Biochemist: The target is an ESAT-6-like protein from Arthrobacter: MAAAEGTFDPAICAPHGFEVHDLARRVAQCADEADGVLSQLGRLLMEQWQSPAGDAYRRTLAVHMGSLRNARDALQEASAVVTRHAMELAAVTRRGF

The starting antibody Fv, numbered sequentially along each chain, is: VH: EVQLVESGGGLVQPGGSLRLSCAASGFTLSSYRMHWVRQAPGKGLEWVASIFTKFGTTYYADSVKGRFTISADTSKNTAYLQMNSLRAEDTAVYYCARRDYDEDERPITGLGYWGQGTLVTVSS VL: DIQMTQSPSSLSASVGDRVTITCRASQSINIDLAWYQQKPGKAPKLLIYSFLILQSGVPSRFSGSRSGTDFTLTISSLQPEDFATYYCQQDRSHPWTFGQGTKVEIK

Here is the predicted structure of the unmutated complex.
Amino acid sequence: MAAAEGTFDPAICAPHGFEVHDLARRVAQCADEADGVLSQLGRLLMEQWQSPAGDAYRRTLAVHMGSLRNARDALQEASAVVTRHAMELAAVTRRGF
Amino acid sequence: EVQLVESGGGLVQPGGSLRLSCAASGFTLSSYRMHWVRQAPGKGLEWVASIFTKFGTTYYADSVKGRFTISADTSKNTAYLQMNSLRAEDTAVYYCARRDYDEDERPITGLGYWGQGTLVTVSS
Amino acid sequence: DIQMTQSPSSLSASVGDRVTITCRASQSINIDLAWYQQKPGKAPKLLIYSFLILQSGVPSRFSGSRSGTDFTLTISSLQPEDFATYYCQQDRSHPWTFGQGTKVEIK
Repeated sequence: MAAAEGTFDPAICAPHGFEVHDLARRVAQCADEADGVLSQLGRLLMEQWQSPAGDAYRRTLAVHMGSLRNARDALQEASAVVTRHAMELAAVTRRGF
Repeated sequence: EVQLVESGGGLVQPGGSLRLSCAASGFTLSSYRMHWVRQAPGKGLEWVASIFTKFGTTYYADSVKGRFTISADTSKNTAYLQMNSLRAEDTAVYYCARRDYDEDERPITGLGYWGQGTLVTVSS
Repeated sequence: DIQMTQSPSSLSASVGDRVTITCRASQSINIDLAWYQQKPGKAPKLLIYSFLILQSGVPSRFSGSRSGTDFTLTISSLQPEDFATYYCQQDRSHPWTFGQGTKVEIK
């Protein structure tokens, strides 16, 4: 009782900061995976295929790659924001609120 | 429809300060990234700074880091570039810019909307 | 930082000519390349994004292509309104960087 209640350990509050850091890392990992897919798709534009059908294929693929890039950018931004929040939370916890 | 109007340019001495404004209309600034791009007289384009107004995340070119601050006031629908410790090489027309969106409401890479620019001259 | 090296710095051409402008990235930028047109006293105008997609309202005589890190803007039949300066830009990573520009002049 006294140990669990009367000694508010800053480390007990740290789990919230740690969980937020882990979430930020997992979001960044999804962004990295998206970036890897973008790299693979960039090698599949088939530039040697020079025809109206080939041109249409490349334009369509590039549009989809643009959408995936926007998603990757959003994930990177979200990870950065979540990381900043976790650092602010950890700083408040270390200073005693 | 979408319009960006820069203001606040002028003549300033080296070491001085200016604040540029980019008044936005036709859209709500809080949902967009805003960019400043400059062009020295007779020269090419140089990206200066960016802000994602929703989160306040900022990026700067090395040439202006520590001297320039990009910000936004969503209540005034206006982005700002605070320029301190100005140097002669900062002389340029300053544009604010934003991405466009395609027919599926996805942001288009590249900068589809630009203001008319405002001239900053840094000279003794 | 990714350098964008644009060539030529200027060229002279006649109406109806095929014009080619090249931009080389110092490292891979995948498809993240934009082309802009700028006329004197005006802001740049986006022509092409994702190296090959035409912005809405841009005439079909403009096209873009890629070979590795070499990107090309082509105007198939130059028109009087095409005399301007053209810039490439990478937006793969910050700092975003532009090529030095190519001025296209009428002969």

Structural biologist: All structures and binding effects here are predictions, not measurements.

Biochemist: Take heavy-chain F55L with light-chain D32R. The phenylalanine rests on target E77 and V81, and the aspartate forms a salt bridge with target R69. Is this an upgrade?

Structural biologist: No, it's a large predicted downgrade, so the starting design remains the incumbent, our best so far. No reliable binding pose emerges. Arginine facing target R69 may be repelled, though either change could contribute.

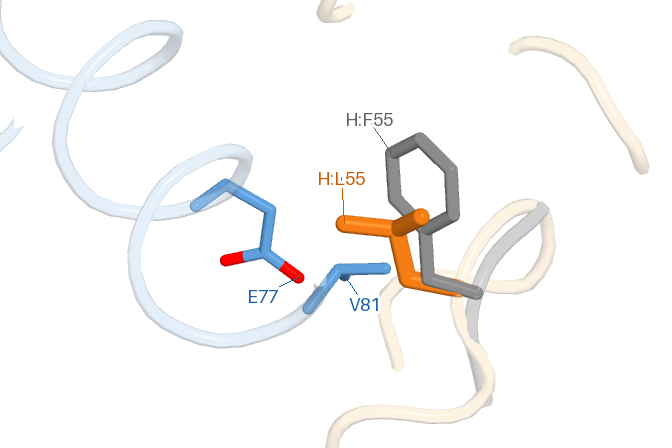
Heavy-chain F55L is overlaid on the earlier pose, with the old side chain gray, the new one orange, and target E77 and V81 blue. Each close-up shows one of several predicted models, with close polar atoms joined by dashes; only those that persist from model to model count as bonds in the text.

Biochemist: Which way do heavy-chain F52L and light-chain N30Y shift affinity? The phenylalanine contacts target E77, and the asparagine hydrogen-bonds to the backbone of target L38.

Structural biologist: Downward; affinity likely drops sharply. Leucine still meets target E77, but heavy-chain T57 loses its hold there. Tyrosine lies against target L38 and S39 without the hydrogen bond, and its bulk may suit that spot poorly.

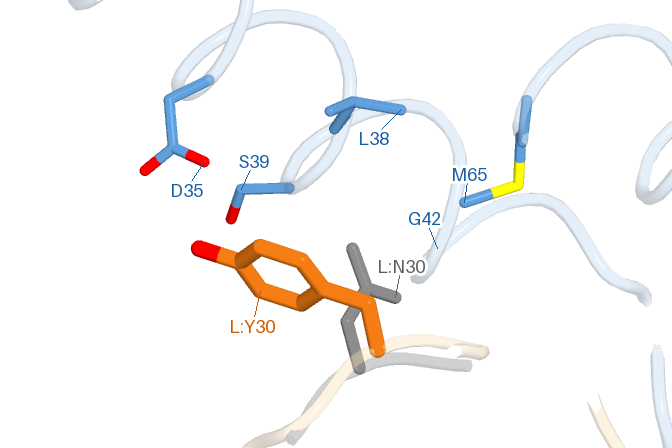
Light-chain N30Y is shown with target D35, L38, S39, G42 and M65.

Biochemist: Heavy-chain Y59 hydrogen-bonds to target E77, and heavy-chain R99 sits near the similarly charged target R69. Does the Y59R, R99Y variant show enhanced affinity?

Structural biologist: No, predicted affinity is diminished. The new arginine forms a salt bridge with target E77, and the new tyrosine hydrogen-bonds to target R69. Both look favorable and don't explain the decline, although packing on target A62 and N70 is lost elsewhere.

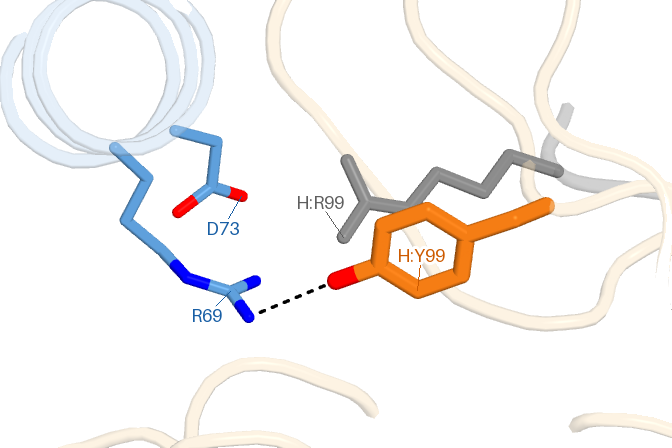
Heavy-chain R99Y appears with target R69 and D73, with the old binder overlaid on the new pose.

Biochemist: Do heavy-chain F55T and light-chain L52G leave binding unchanged? The phenylalanine covers target E77 and V81, and the leucine lies across target R58, R59 and A62.

Structural biologist: No, predicted binding goes down. The pose shifts, with threonine touching target V81 and making a backbone hydrogen bond to target R84. Glycine holds no lasting contact, so losing leucine's packing may be part of the cost.

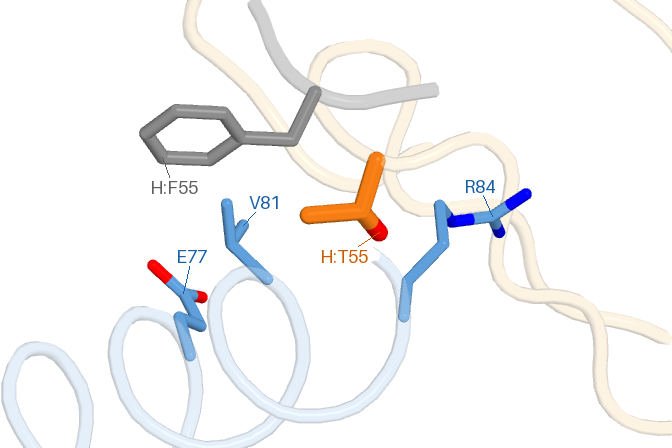
Heavy-chain F55T is shown with target E77, V81 and R84.

Biochemist: Light-chain I31 nestles against target A62 and M65, while light-chain D32 pairs with target R69. Is I31T with D32P an upgrade?

Structural biologist: No, it's a severe downgrade in the predictions, with no dependable pose. Threonine is less hydrophobic, and proline removes a charge while constraining the backbone; either could unsettle this loop.

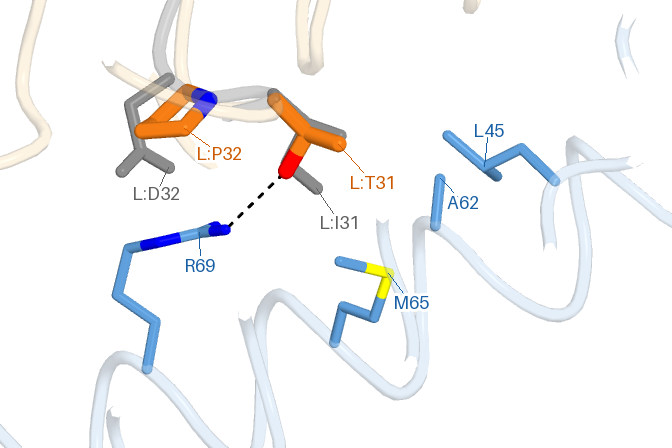
Light-chain I31T and D32P appear with target L45, A62, M65 and R69.

Biochemist: Predict the direction for light-chain L52M and I53L. The leucine contacts target R58, R59 and A62, and the isoleucine contacts target A62 and V63.

Structural biologist: Upward; affinity likely rises, and this becomes the incumbent. Methionine keeps target R58 and R59, while the new leucine spans target R59, A62 and V63. Together they may fit better over the small hydrophobic residues and the arginines' hydrocarbon stems.

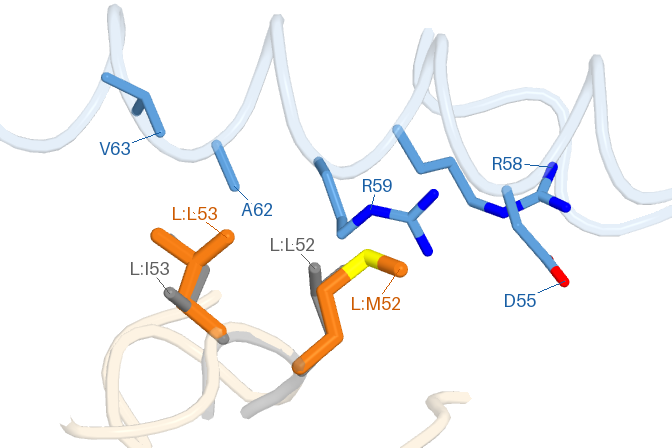
Light-chain L52M and I53L appear with target R58, R59, A62 and V63.

Biochemist: Do heavy-chain R33H and Y59F enhance affinity? Both original residues engage target E77, arginine through a salt bridge and tyrosine through a hydrogen bond.

Structural biologist: No, modelled affinity is greatly diminished. Histidine only grazes target E77, phenylalanine has no stable contact, and the pose moves. Removing a positive charge and a hydroxyl together probably leaves that carboxylate poorly partnered.

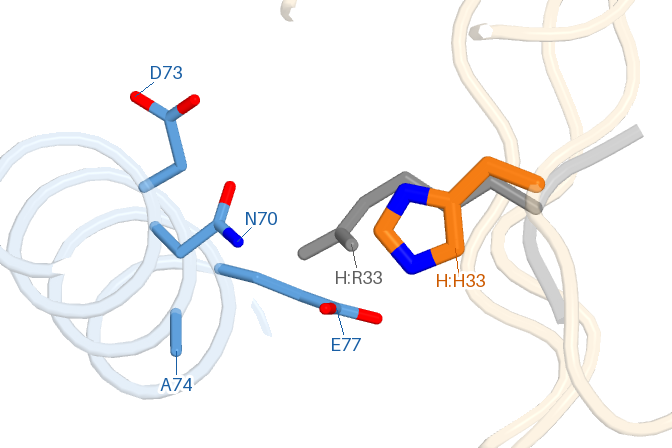
Heavy-chain R33H is shown with target N70, D73, A74 and E77.

Biochemist: Is binding unchanged by heavy-chain Y59R and T109Y? The tyrosine hydrogen-bonds to target E77, and the threonine just brushes target R69.

Structural biologist: No, predicted binding goes up, and both changes carry forward. The new tyrosine lies against target R69 and N70, hydrogen-bonding to the target's R69 backbone, N70 and D73. The arginine hardly reaches target E77, and heavy-chain F52 loses its contact there. The tyrosine's reach plausibly drives the gain, but no variant isolates it.

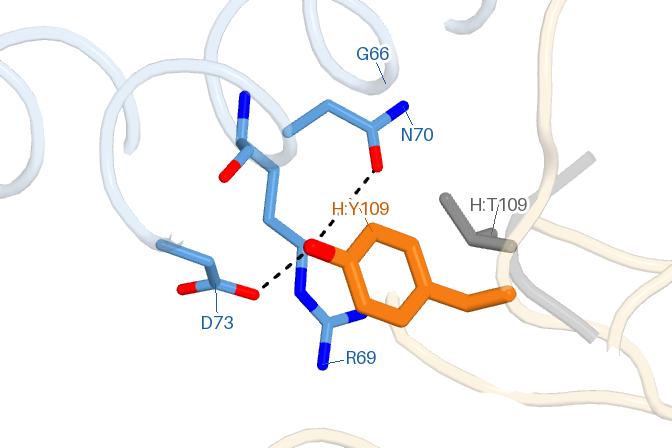
Heavy-chain T109Y is shown with target G66, R69, N70 and D73.

Biochemist: Heavy-chain F55 sits on target E77 and V81, and light-chain M52 on target R58 and R59. Is F55N with M52D an upgrade?

Structural biologist: No, a large downgrade is expected, and the pose is uncertain. Aspartate might seem suited to two arginines, but both changes trade hydrophobic surface for short polar groups, which may sacrifice too much packing.

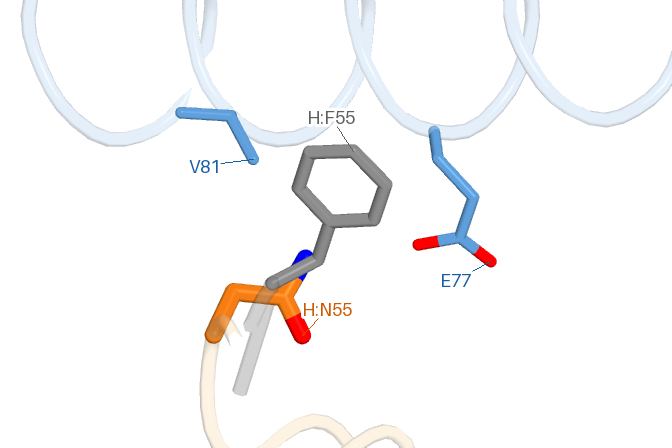
Heavy-chain F55N is overlaid on the earlier pose beside target E77 and V81.

Biochemist: Where does affinity go with heavy-chain F55T and R106L? The phenylalanine contacts target E77 and V81, while the arginine skims target V63 and S67.

Structural biologist: Downward, likely by a lot. The binder repositions, leaving threonine without a steady partner and leucine only grazing target S67 and N70. Light-chain packing on target R58 and A62 also suffers. The arginine may matter more than its faint contacts suggest.

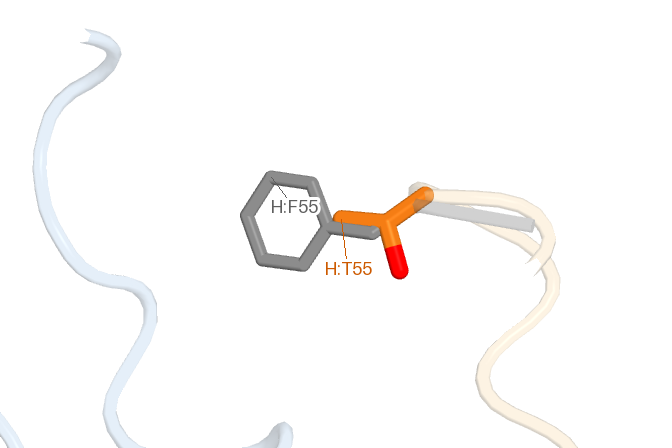
Heavy-chain F55T is shown with the old binder overlaid on the new pose.

Biochemist: Does heavy-chain S31D with R106L enhance affinity? The serine has no regular target contact, and the arginine again skims target V63 and S67.

Structural biologist: No, computed affinity is much diminished. Aspartate finds no partner, leucine brushes target N70, and the pose shifts again. Sharing heavy-chain R106L with the previous variant makes that change the suspect, without proving it.

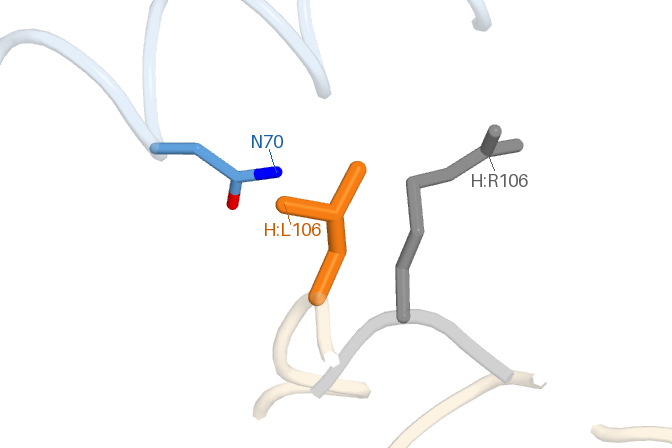
Heavy-chain R106L appears near target N70, with the old binder overlaid on the new pose.

Biochemist: Do heavy-chain F55T and E105G leave binding unchanged? The phenylalanine rests on target E77 and V81; the glutamate has no persistent target contact.

Structural biologist: No, predicted binding goes up, giving a new incumbent. Threonine keeps both contacts, hydrogen-bonds to target E77 and makes a backbone hydrogen bond to target R84. Glycine has no steady contact. Because the same threonine appears in two poorer variants, context seems decisive; glycine may help by loosening its loop or removing a charge.

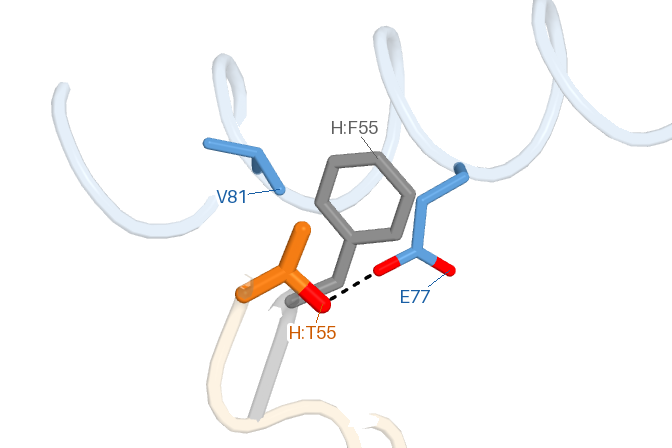
Heavy-chain F55T is shown with target E77 and V81.

Biochemist: Light-chain N30 hydrogen-bonds to the target's L38 backbone, and light-chain D32 forms a salt bridge with target R69. Is N30I with D32N an upgrade?

Structural biologist: No, it's a predicted sideways move, so the incumbent stays. Isoleucine leans on target L38 and S39, while the new asparagine scarcely meets target R69. Either those polar bonds are dispensable here or the new packing offsets their loss.

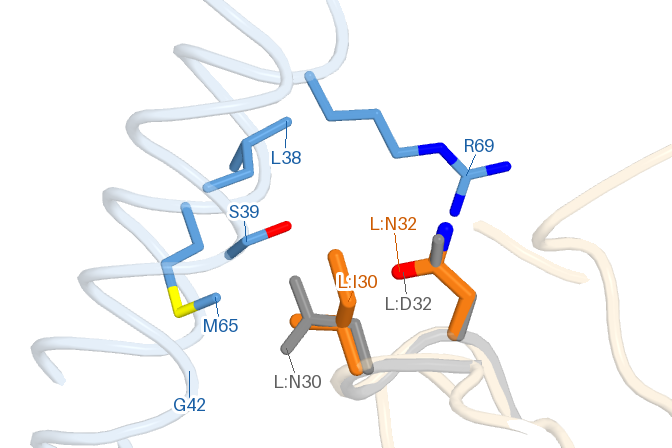
Light-chain N30I and D32N appear with target L38, S39 and R69.

Biochemist: Predict the direction for heavy-chain R106S with light-chain L53I. The arginine now hydrogen-bonds to target S67, and the leucine covers target R59, A62 and V63.

Structural biologist: Downward; affinity likely falls steeply. Serine only brushes target N70, and isoleucine grazes target A62 and G66. The pose shifts, and heavy-chain R33 and T55 lose target E77. The replaced residues may help hold the binder in register along the helix.

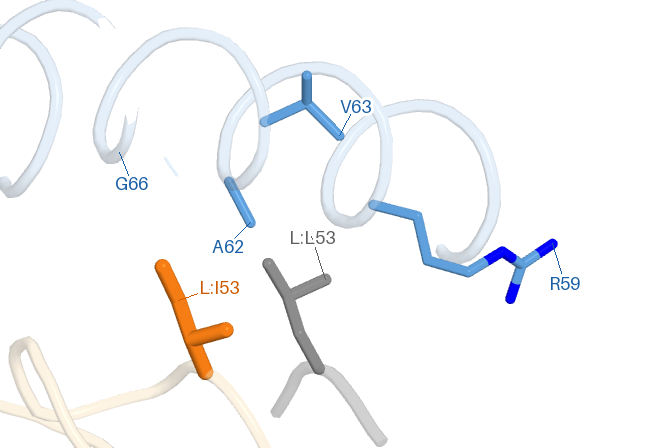
Light-chain L53I is shown with target R59, A62, V63 and G66.

Biochemist: Does heavy-chain F52L with light-chain D91N enhance affinity? The phenylalanine touches target E77; the aspartate holds target R69 by a salt bridge and a backbone hydrogen bond.

Structural biologist: No, predicted affinity is comparable, and neither change is kept. Leucine preserves the packing, while asparagine keeps the backbone bond and replaces the salt bridge with a hydrogen bond. This hints that light-chain N30Y is the costlier half of the earlier heavy-chain F52L variant, though the backgrounds differ.

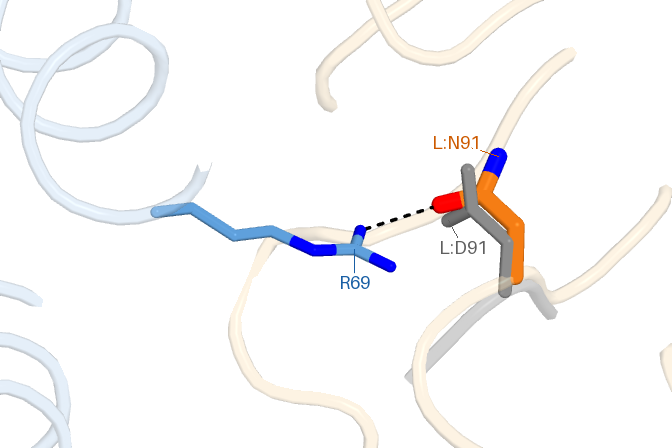
Light-chain D91N is shown with target R69.

Biochemist: Which design is best overall?

Structural biologist: The one carrying heavy-chain F55T, Y59R, E105G and T109Y with light-chain L52M and I53L. It has a confidently modelled interface and is predicted to bind far better than the start: VH: EVQLVESGGGLVQPGGSLRLSCAASGFTLSSYRMHWVRQAPGKGLEWVASIFTKTGTTRYADSVKGRFTISADTSKNTAYLQMNSLRAEDTAVYYCARRDYDEDGRPIYGLGYWGQGTLVTVSS VL: DIQMTQSPSSLSASVGDRVTITCRASQSINIDLAWYQQKPGKAPKLLIYSFMLLQSGVPSRFSGSRSGTDFTLTISSLQPEDFATYYCQQDRSHPWTFGQGTKVEIK

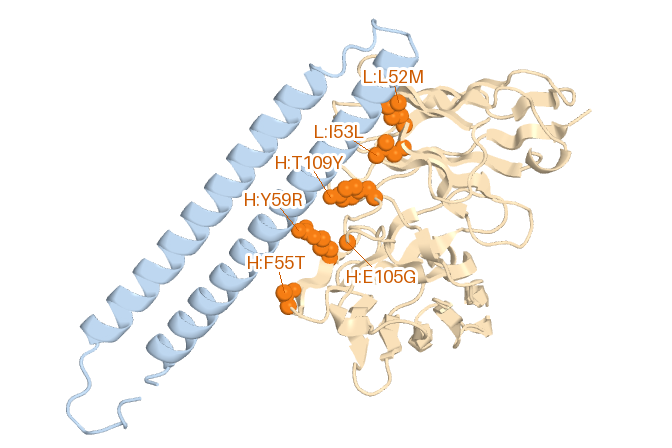
The final complex shows the target in pale blue, the binder in pale orange and the changed side chains as orange spheres.

Biochemist: What does this target want from a binder?

Structural biologist: The predictions favor hydrophobic side chains along target R58 to M65, supplied by light-chain I31, M52 and L53. Around target R69, they favor a large hydrogen-bonding aromatic, heavy-chain Y109, plus small polar partners at light-chain 32 and 91, where aspartate is retained and asparagine appears tolerable.

Target E77 suits positive charge, hydroxyls and packing, from heavy-chain R33, T55, T57 and F52, though T55 appears in an improvement only alongside heavy-chain G105. Heavy-chain R106 near target S67 looks worth keeping. Light-chain R66 and R92 form salt bridges with target E47 and D35, but no variant tests them.

Since changes come in pairs, individual blame is tentative. Still, the predictions argue against arginine or proline at light-chain 32, glycine or aspartate at light-chain 52, tyrosine at light-chain 30, and stripping target E77 of its polar partners.